The target was a ribosomal protein L7/L12 C-terminal domain-containing protein from Pseudolysinimonas, possibly a single domain of it, with this sequence: MASDQEDIAELKAQVAHLTQLVEQLYYRSGSAMPTSGIPSLDAPPADILDALRSGQKITAIKLWRERTGLGLAEAKDQMDDLERRLGL

Its binding site was a mostly helical surface where hydrophobic side chains lay among positively charged ones. The starting design was a 67-residue minibinder: SNNLRRRVDRVLAAGARTDRPELKQVARHLRFNFERYEAGGLSEAERAAIVEDIEDLIELFAIIANQ

Folding the sequences together gives this model.
């Protein structure tokens, strides 16, 4: 129980550190970091919404992998979750 | 080589036998991509992309089948 809370805190620190490194890479390259920073499904990209609404879930998974770099299983799970949230 | 064809054929056969719509959808995409791969007339880059898509579809089929 207590070790889980310590693990969560450690993971949050690692995420914060990696986020700072990504920000530095964008800054050094002269590229603007994406508006949301990390791609998010709170405001899903239009092409992903169009694919899901058209029943083209495999296309949505591919597009999401291209944007996020996620593995296939995780991208599939996130598209399943988005599909459910949208009532599709 | 024949290894890719055998893996594809196995998934297509499984897709034909299942009544799970999600698996049938993956199998349909796999068939479409494999037919394009086999038909020819594609650049080297297009063929490499299709092979990657075929391998992803085989993996996706296994992922869904285990859920």
């Amino acid at each position: 129980m207590a070790s889980d809370q310590e693990d969560i805190a450690e993971l949050k620190a690692q995420v914060a550190h990696l986020t700072q490194l990504v920000e530095q890479l964008y800054y050094r390259s002269g590229s603007a970091m994406p508006t949301s920073g990390i791609p998010s499904l709170d405001a899903p990209p239009a092409d992903i919404l169009d694919a899901l609404r058209s029943g083209q879930k495999i296309t949505a998974i591919k597009l999401w992998r291209e944007r996020t770099g996620l593995g296939l299983a995780e991208a599939k799970d996130q598209m399943d979750d988005l599909e459910r949230r949208l009532g599709l | 080589s024949n290894n890719l064809r055998r893996r594809v054929d196995r998934v297509l056969a499984a897709g034909a036998r299942t009544d799970r719509p999600e698996l049938k959808q993956v199998a349909r995409h796999l068939r479409f991509n494999f037919e394009r791969y086999e038909a020819g007339g594609l650049s080297e880059a297009e063929r490499a992309a299709i092979v990657e898509d075929i391998e992803d579809l085989i993996e996706l089929f296994a992922i869904i089948a285990n859920q």

All structures and binding outcomes described here were computed, not measured.

The binder's second helix rested Gln25, Val26 and His29 against target Ile58, while its third helix covered the patch around target Ile61, Leu72 and Ala73. Binder Glu22, Asp53 and Asp56 formed salt bridges with target Lys57, Lys62 and Arg65, respectively. Each trial mutated the best design so far and was judged against it, and mutations were carried forward only where stated.

Trial 1 changed Gly15 to Ala, Leu57 to Asn and Phe61 to Tyr, and predicted binding was weaker. Leu57, on the third helix, had packed against target Ile58, which the polar Asn only grazed. Binder positions 15 and 61 had no stable contact before or after, and binder Leu60 gained contact with target Ile58. These small shifts did not establish which mutation was responsible.

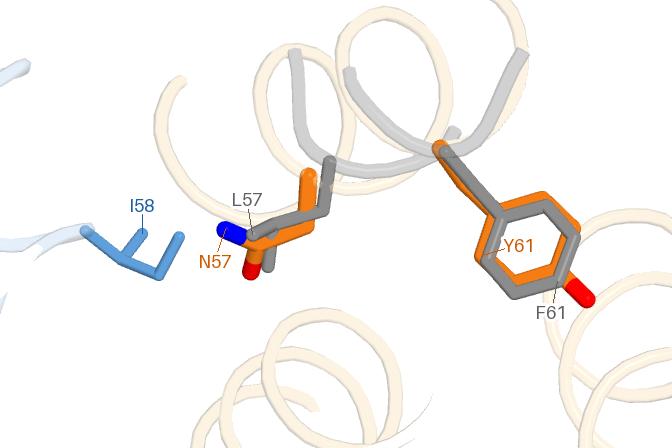
Leu57 to Asn and Phe61 to Tyr with target Ile58, showing old side chains in gray, new ones in orange and target residues in blue. Each close-up shows one of several predicted models, with close polar atoms joined by dashes; a bond that most other predictions lack is treated as absent in the text.

In trial 2, Glu22 to Gln and Asp56 to Ser were predicted to diminish binding sharply. Neutral side chains replaced the acids that had paired with target Lys57 and Arg65, and the binder could no longer be placed reliably. Reduced attraction to this basic surface may have contributed, though the mutations need not have been equally costly.

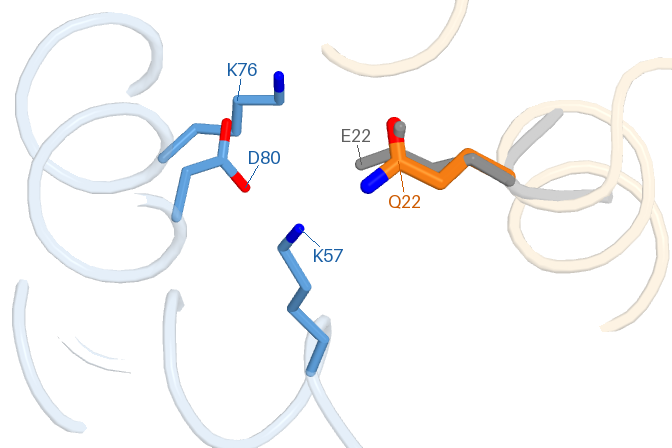
Glu22 to Gln, laid onto the earlier pose, with target Lys57, Lys76 and Asp80.

Trial 3 combined Val26 to Ile, Asp53 to Phe and Leu60 to Ile, giving what was expected to be a much weaker binder. No dependable model of the complex emerged. Phe could not reproduce the salt bridge to target Lys62. Ile branches closer to the backbone than Leu, so at position 60 it may also have fitted poorly against target Ile61, Leu72 and Lys76.

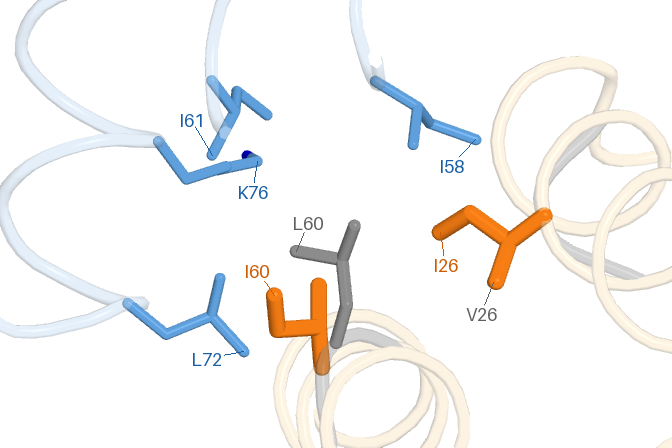
Leu60 to Ile and Val26 to Ile, overlaid on the earlier pose, with target Ile58, Ile61, Leu72 and Lys76.

For Gln25 to Leu and His29 to Trp, in trial 4, the predicted effect was strongly negative. Both original residues had lain against target Ile58, and Gln25 had hydrogen-bonded to the backbone of target Gly55. The new arrangement was uncertain, but a Leu side chain cannot make that bond, and Trp may have been too bulky.

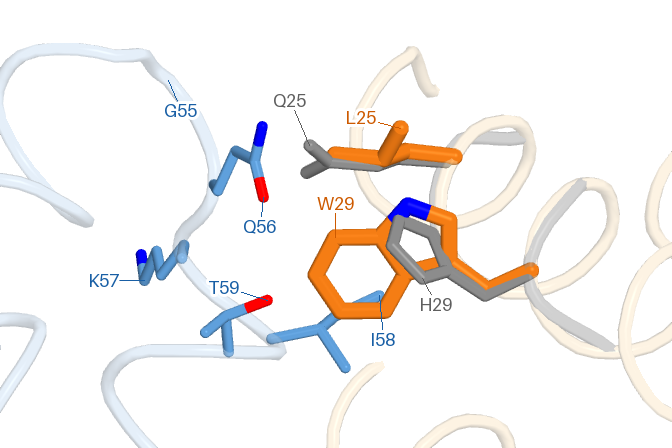
His29 to Trp and Gln25 to Leu, placed on the earlier pose, with target Gly55 through Thr59.

Trial 5 changed Glu35 to Asp, Phe61 to Tyr and Ile64 to Thr, and predicted binding was stronger. Only position 64, near the end of the third helix, touched the target steadily, with Thr packing against target Lys76 as Ile had. A smaller, more polar residue may have suited that charged neighbor, but the contacts did not explain the gain. All three mutations were carried forward.

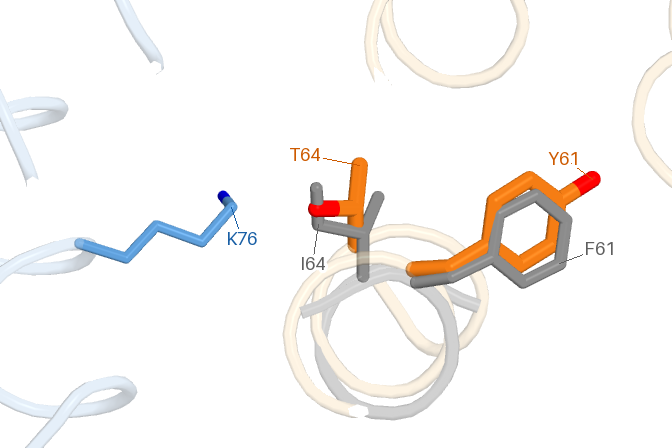
Ile64 to Thr and Phe61 to Tyr, with target Lys76.

Glu22 to Lys, Asp56 to Asn and Leu60 to Ile, in trial 6, were predicted to destabilize the complex severely. In the best design so far, Glu22 bridged target Lys57 and Lys76 while lying near target Asp80. Lys there would probably have been repelled by the lysines, despite the nearby acid. The other mutations removed the charge facing target Arg65 and reshaped a central hydrophobic residue, and no reliable structure separated these effects.

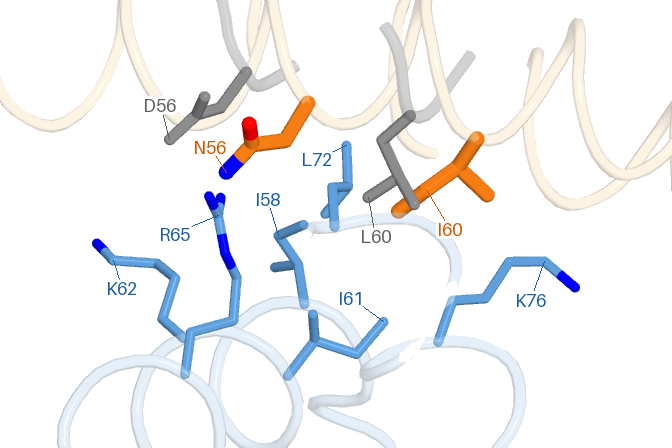
Leu60 to Ile and Asp56 to Asn, with target Ile58, Ile61, Arg65 and Leu72.

Trial 7 introduced Glu22 to Gln, Val26 to Ile and Asp53 to Trp, and predicted binding was far weaker. Gln22 only brushed target Lys57 and Lys76, while Trp53 traded the salt bridge for packing against target Ile58 and Lys62. Ile26 kept its contact with target Ile58, but binder Ile63 lost target Leu72. The added hydrophobic surface apparently did not make up for the lost charge pairing.

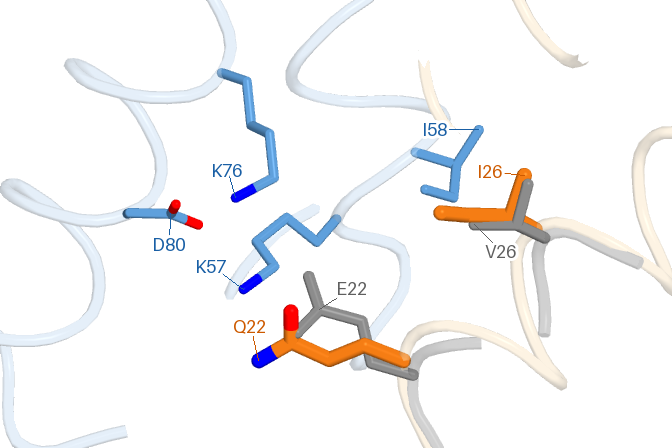
Glu22 to Gln and Val26 to Ile, with target Lys57, Ile58, Lys76 and Asp80.

With Asp56 to Arg, Leu57 to Phe and Glu59 to Asp, the design in trial 8 was expected to be a far weaker binder. Its placement was unresolved. Arg put a positive charge at the position that had faced target Arg65, making repulsion plausible. Phe added bulk where Leu57 by then only skimmed target Ile58, and Asp shortened the side chain that had leaned on target Leu72.

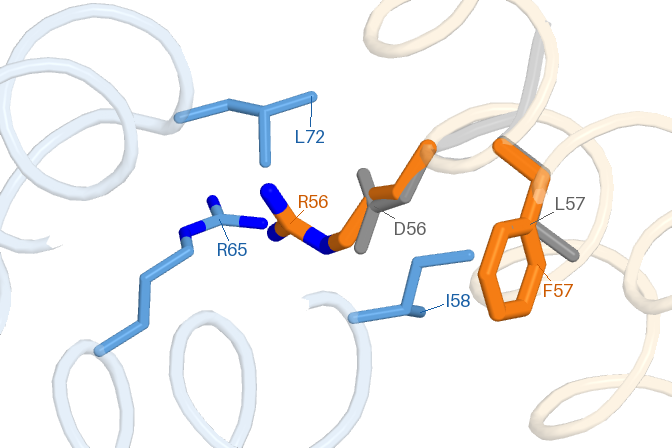
Asp56 to Arg and Leu57 to Phe, laid onto the earlier pose, with target Ile58, Arg65 and Leu72.

Trial 9 paired Val26 to Leu with Gln67 to Tyr, and the predicted effect was large and negative. Val26 had sat against target Ile58, and Gln67, at the binder's C-terminus, had hydrogen-bonded to target Lys76. Either larger replacement could have disturbed the local fit, but the modelled complex was too uncertain to tell.

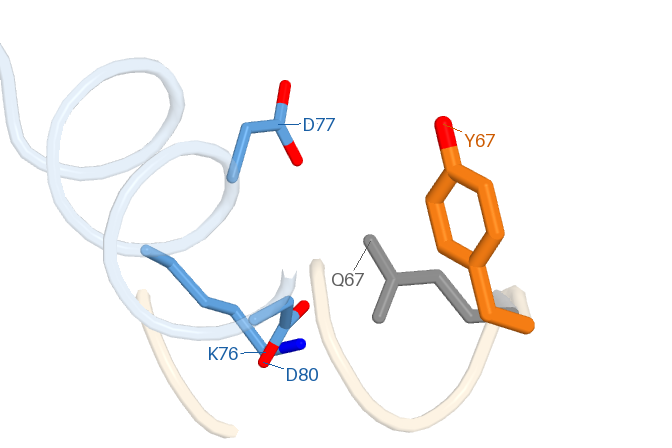
Gln67 to Tyr, overlaid on the earlier pose, with target Lys76, Asp77 and Asp80.

In trial 10, Gln25 to His and His29 to Met were predicted to diminish binding greatly. Both altered the second helix where it covered target Ile58, and no clear binding mode remained. His can donate a hydrogen bond, but its rigid ring may not have reached the backbone of target Gly55 as the flexible Gln had.

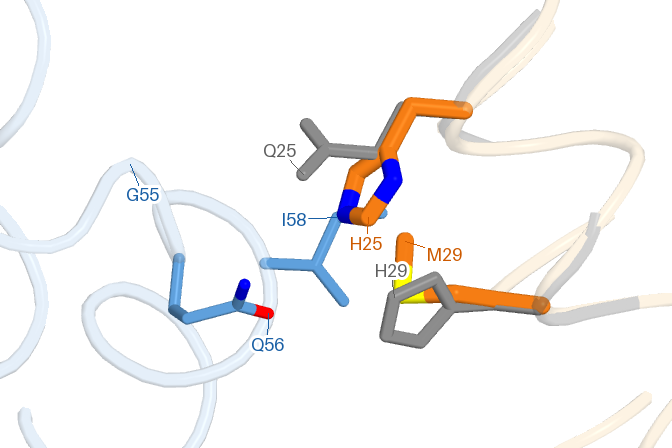
Gln25 to His and His29 to Met, with target Gly55, Gln56 and Ile58.

In trial 11, Asp56 to Met and Leu57 to Ser were predicted to boost binding. Met56 gave up the salt bridge to target Arg65 and instead packed against target Lys62 and Leu72. Ser57 made no lasting contact, but Leu had hardly reached target Ile58 anyway. The flexible, nonpolar Met plausibly extended the hydrophobic interface enough to outweigh the lost charge pair, although neither mutation was tested alone. Both were carried forward.

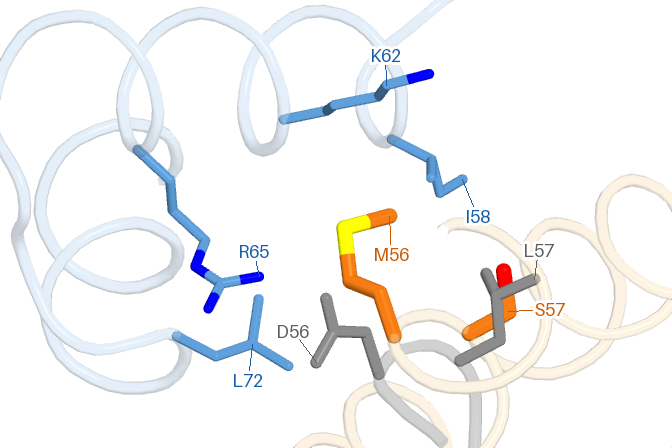
Asp56 to Met and Leu57 to Ser, with target Ile58, Lys62, Arg65 and Leu72.

Trial 12 changed Gln25 to Glu and Ile63 to Asp, and predicted binding was much weaker. The complex could not be modelled with confidence. Glu lacks the amide hydrogens that Gln probably offered to the backbone of target Gly55. Asp brought a charge to where Ile63 had covered target Leu72 and Ala73, a nonpolar spot where shedding water would likely be costly.

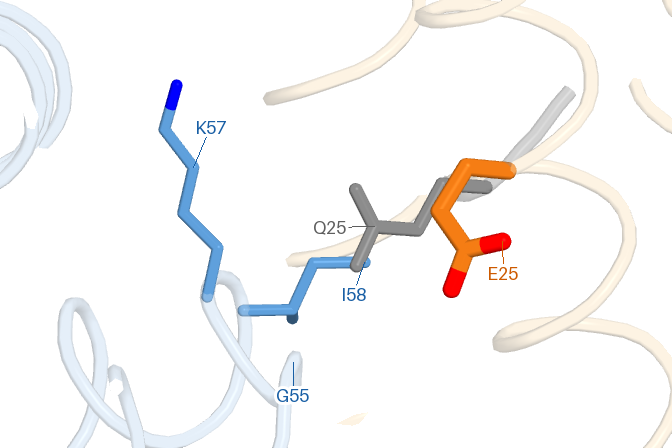
Gln25 to Glu, with target Gly55, Lys57 and Ile58.

Met56 to Trp and Leu60 to Ile, in trial 13, were predicted to destabilize the complex markedly. The original residues sat a helical turn apart and shared target Leu72, with Leu60 also meeting target Ile58, Ile61 and Lys76. A rigid ring beside a differently branched side chain may have spoiled this packing, though no trustworthy structure was available to confirm it.

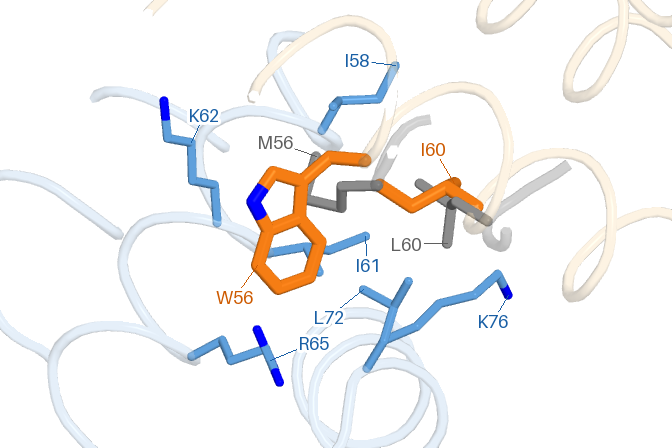
Leu60 to Ile and Met56 to Trp, with target Ile58, Ile61, Lys62 and Leu72.

Trial 14 brought together Glu22 to Arg, Val26 to Asn and Leu60 to Tyr, with a strongly negative predicted effect. The binder had no well-defined position. Each mutation offered a possible cause: a reversed charge beside target Lys57 and Lys76, a polar amide against target Ile58, and a large ring in the middle of the hydrophobic patch.

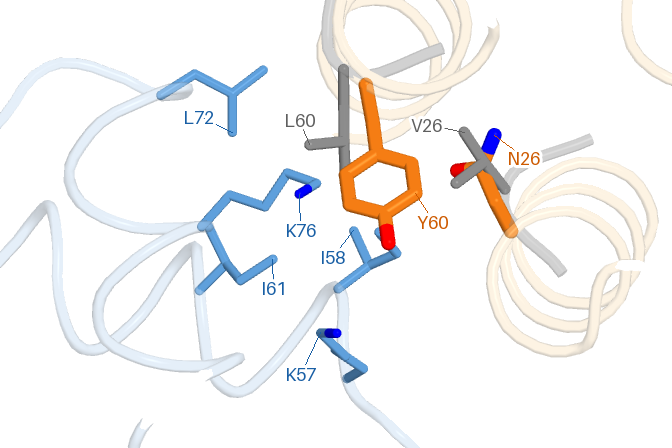
Leu60 to Tyr and Val26 to Asn, with target Ile58, Ile61, Leu72 and Lys76.

After Glu22 to Asn, Val26 to Ile and Asp53 to Pro in trial 15, predicted binding was far weaker. Asn22 and Pro53 made no persistent contact, so the salt bridges to target Lys57, Lys76 and Lys62 disappeared. Ile26 still met target Ile58, but binder Gln25 no longer did, while binder Met56 gained target Ile61. Lost charge pairing was again a likely cause, and Pro may also have strained the third helix.

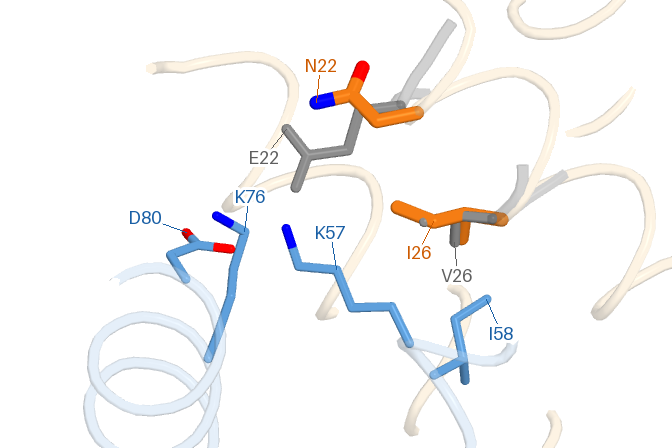
Glu22 to Asn and Val26 to Ile, with target Lys57, Ile58, Lys76 and Asp80.

Trial 16, with Gln25 to Glu, Asp53 to Arg and Ile63 to Tyr, was expected to yield a much weaker binder. No convincing bound arrangement was found. Arg probably turned attraction to target Lys62 into repulsion, Glu removed the hydrogen-bond donor facing target Gly55, and Tyr may have crowded target Leu72 and Ala73.

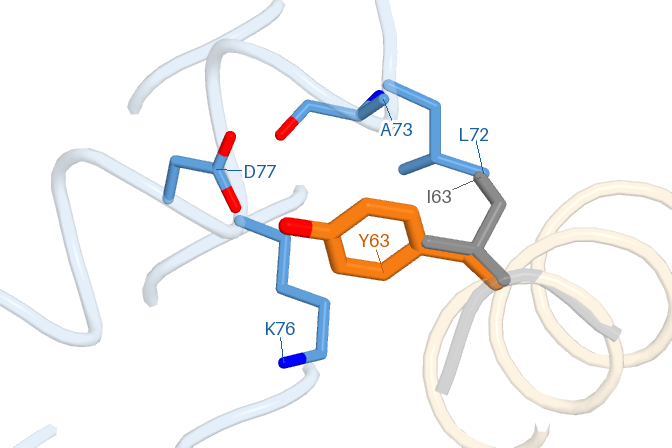
Ile63 to Tyr, placed on the earlier pose, with target Leu72, Ala73, Lys76 and Asp77.

Glu22 to Asp and Leu60 to Gln, in trial 17, were predicted to diminish binding steeply. Asp kept the negative charge but may have been too short to span target Lys57 and Lys76. Gln put a polar group at the position enclosed by target Ile58, Ile61 and Leu72, which alone might have accounted for the loss. The new contacts could not be determined.

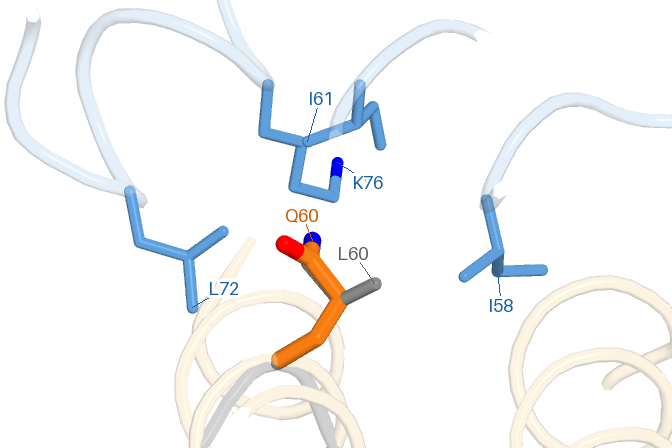
Leu60 to Gln, laid onto the earlier pose, with target Ile58, Ile61, Leu72 and Lys76.

Trial 18 changed Glu22 to Asn, Glu59 to Tyr and Leu60 to Val, which was predicted to destabilize the complex greatly. The binder shifted, and Asn22 did not engage the target lysines. Tyr59 reached target Ala73 as well as Leu72, but the shorter Val60 lost target Leu72. Binder Ile63 moved from target Leu72 and Ala73 to Lys76, and binder Gln25 slid from target Ile58 onto Gly55. The new packing seemed a poor substitute for the original fit and salt bridges.

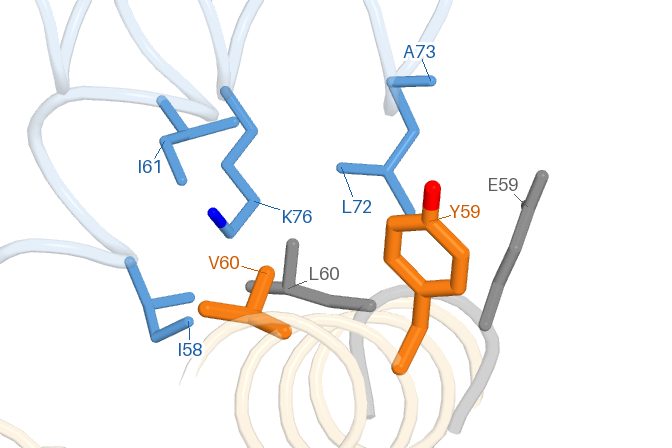
Leu60 to Val and Glu59 to Tyr, with target Ile58, Ile61, Leu72, Ala73 and Lys76.

For Glu22 to Met and Leu60 to Tyr, in trial 19, the predicted effect was heavily negative. Met could not form salt bridges with target Lys57 and Lys76, and Tyr was perhaps too large for the space among target Ile58, Ile61 and Leu72. With the bound geometry in doubt, both explanations remained tentative.

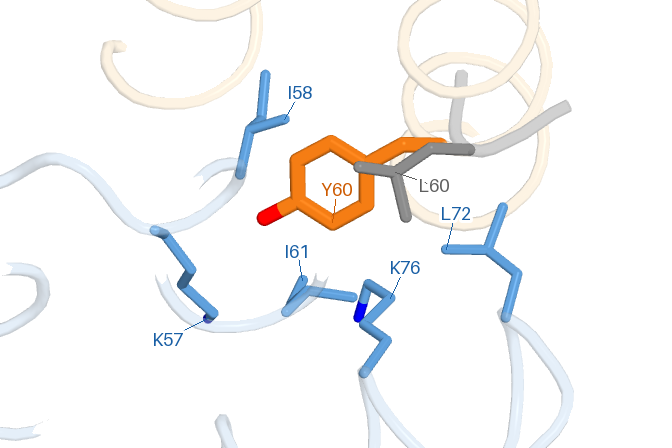
Leu60 to Tyr, with target Lys57, Ile58, Ile61, Leu72 and Lys76.

The best design overall came from trial 11: SNNLRRRVDRVLAAGARTDRPELKQVARHLRFNFDRYEAGGLSEAERAAIVEDIEMSIELYAITANQ

It carried Glu35 to Asp, Asp56 to Met, Leu57 to Ser, Phe61 to Tyr and Ile64 to Thr. Its predicted binding was far stronger than that of the starting design, and its interface was modelled with confidence.

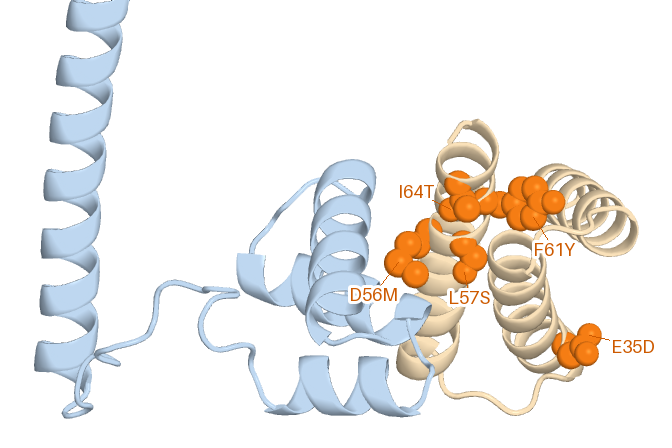
The final complex, with the target in pale blue, the binder in pale orange and side chains that differ from the start as orange spheres.

The predictions favored a binder with a closely fitted aliphatic center. Leu60 lay against target Ile58, Ile61, Leu72 and Lys76, flanked by Ile63 on target Leu72 and Ala73 and by flexible Met56 on target Lys62 and Leu72. Binder Val26 and His29 covered target Ile58, while Glu59 and the small, polar Thr64 rested on target Leu72 and Lys76, respectively.

Around that center, they favored acids at binder positions 22 and 53: Glu for target Lys57 and Lys76, and Asp for target Lys62. Neutral amides supplied hydrogen bonds, from Gln25 to the backbone of target Gly55 and from Gln67 to target Lys76 and Asp77. The salt bridge to target Arg65 was dispensable when Met56 and Ser57 came in together.

The predictions disfavored designs that replaced binder Glu22, Gln25 or Asp53, changed the shape or polarity of Leu60, faced the target's basic residues with positive charges, or put aromatic bulk at positions 56 or 63 or an acid at 63. Because every trial combined mutations, these preferences were inferred from groups of changes, with the most repeated support for keeping Glu22 and Leu60.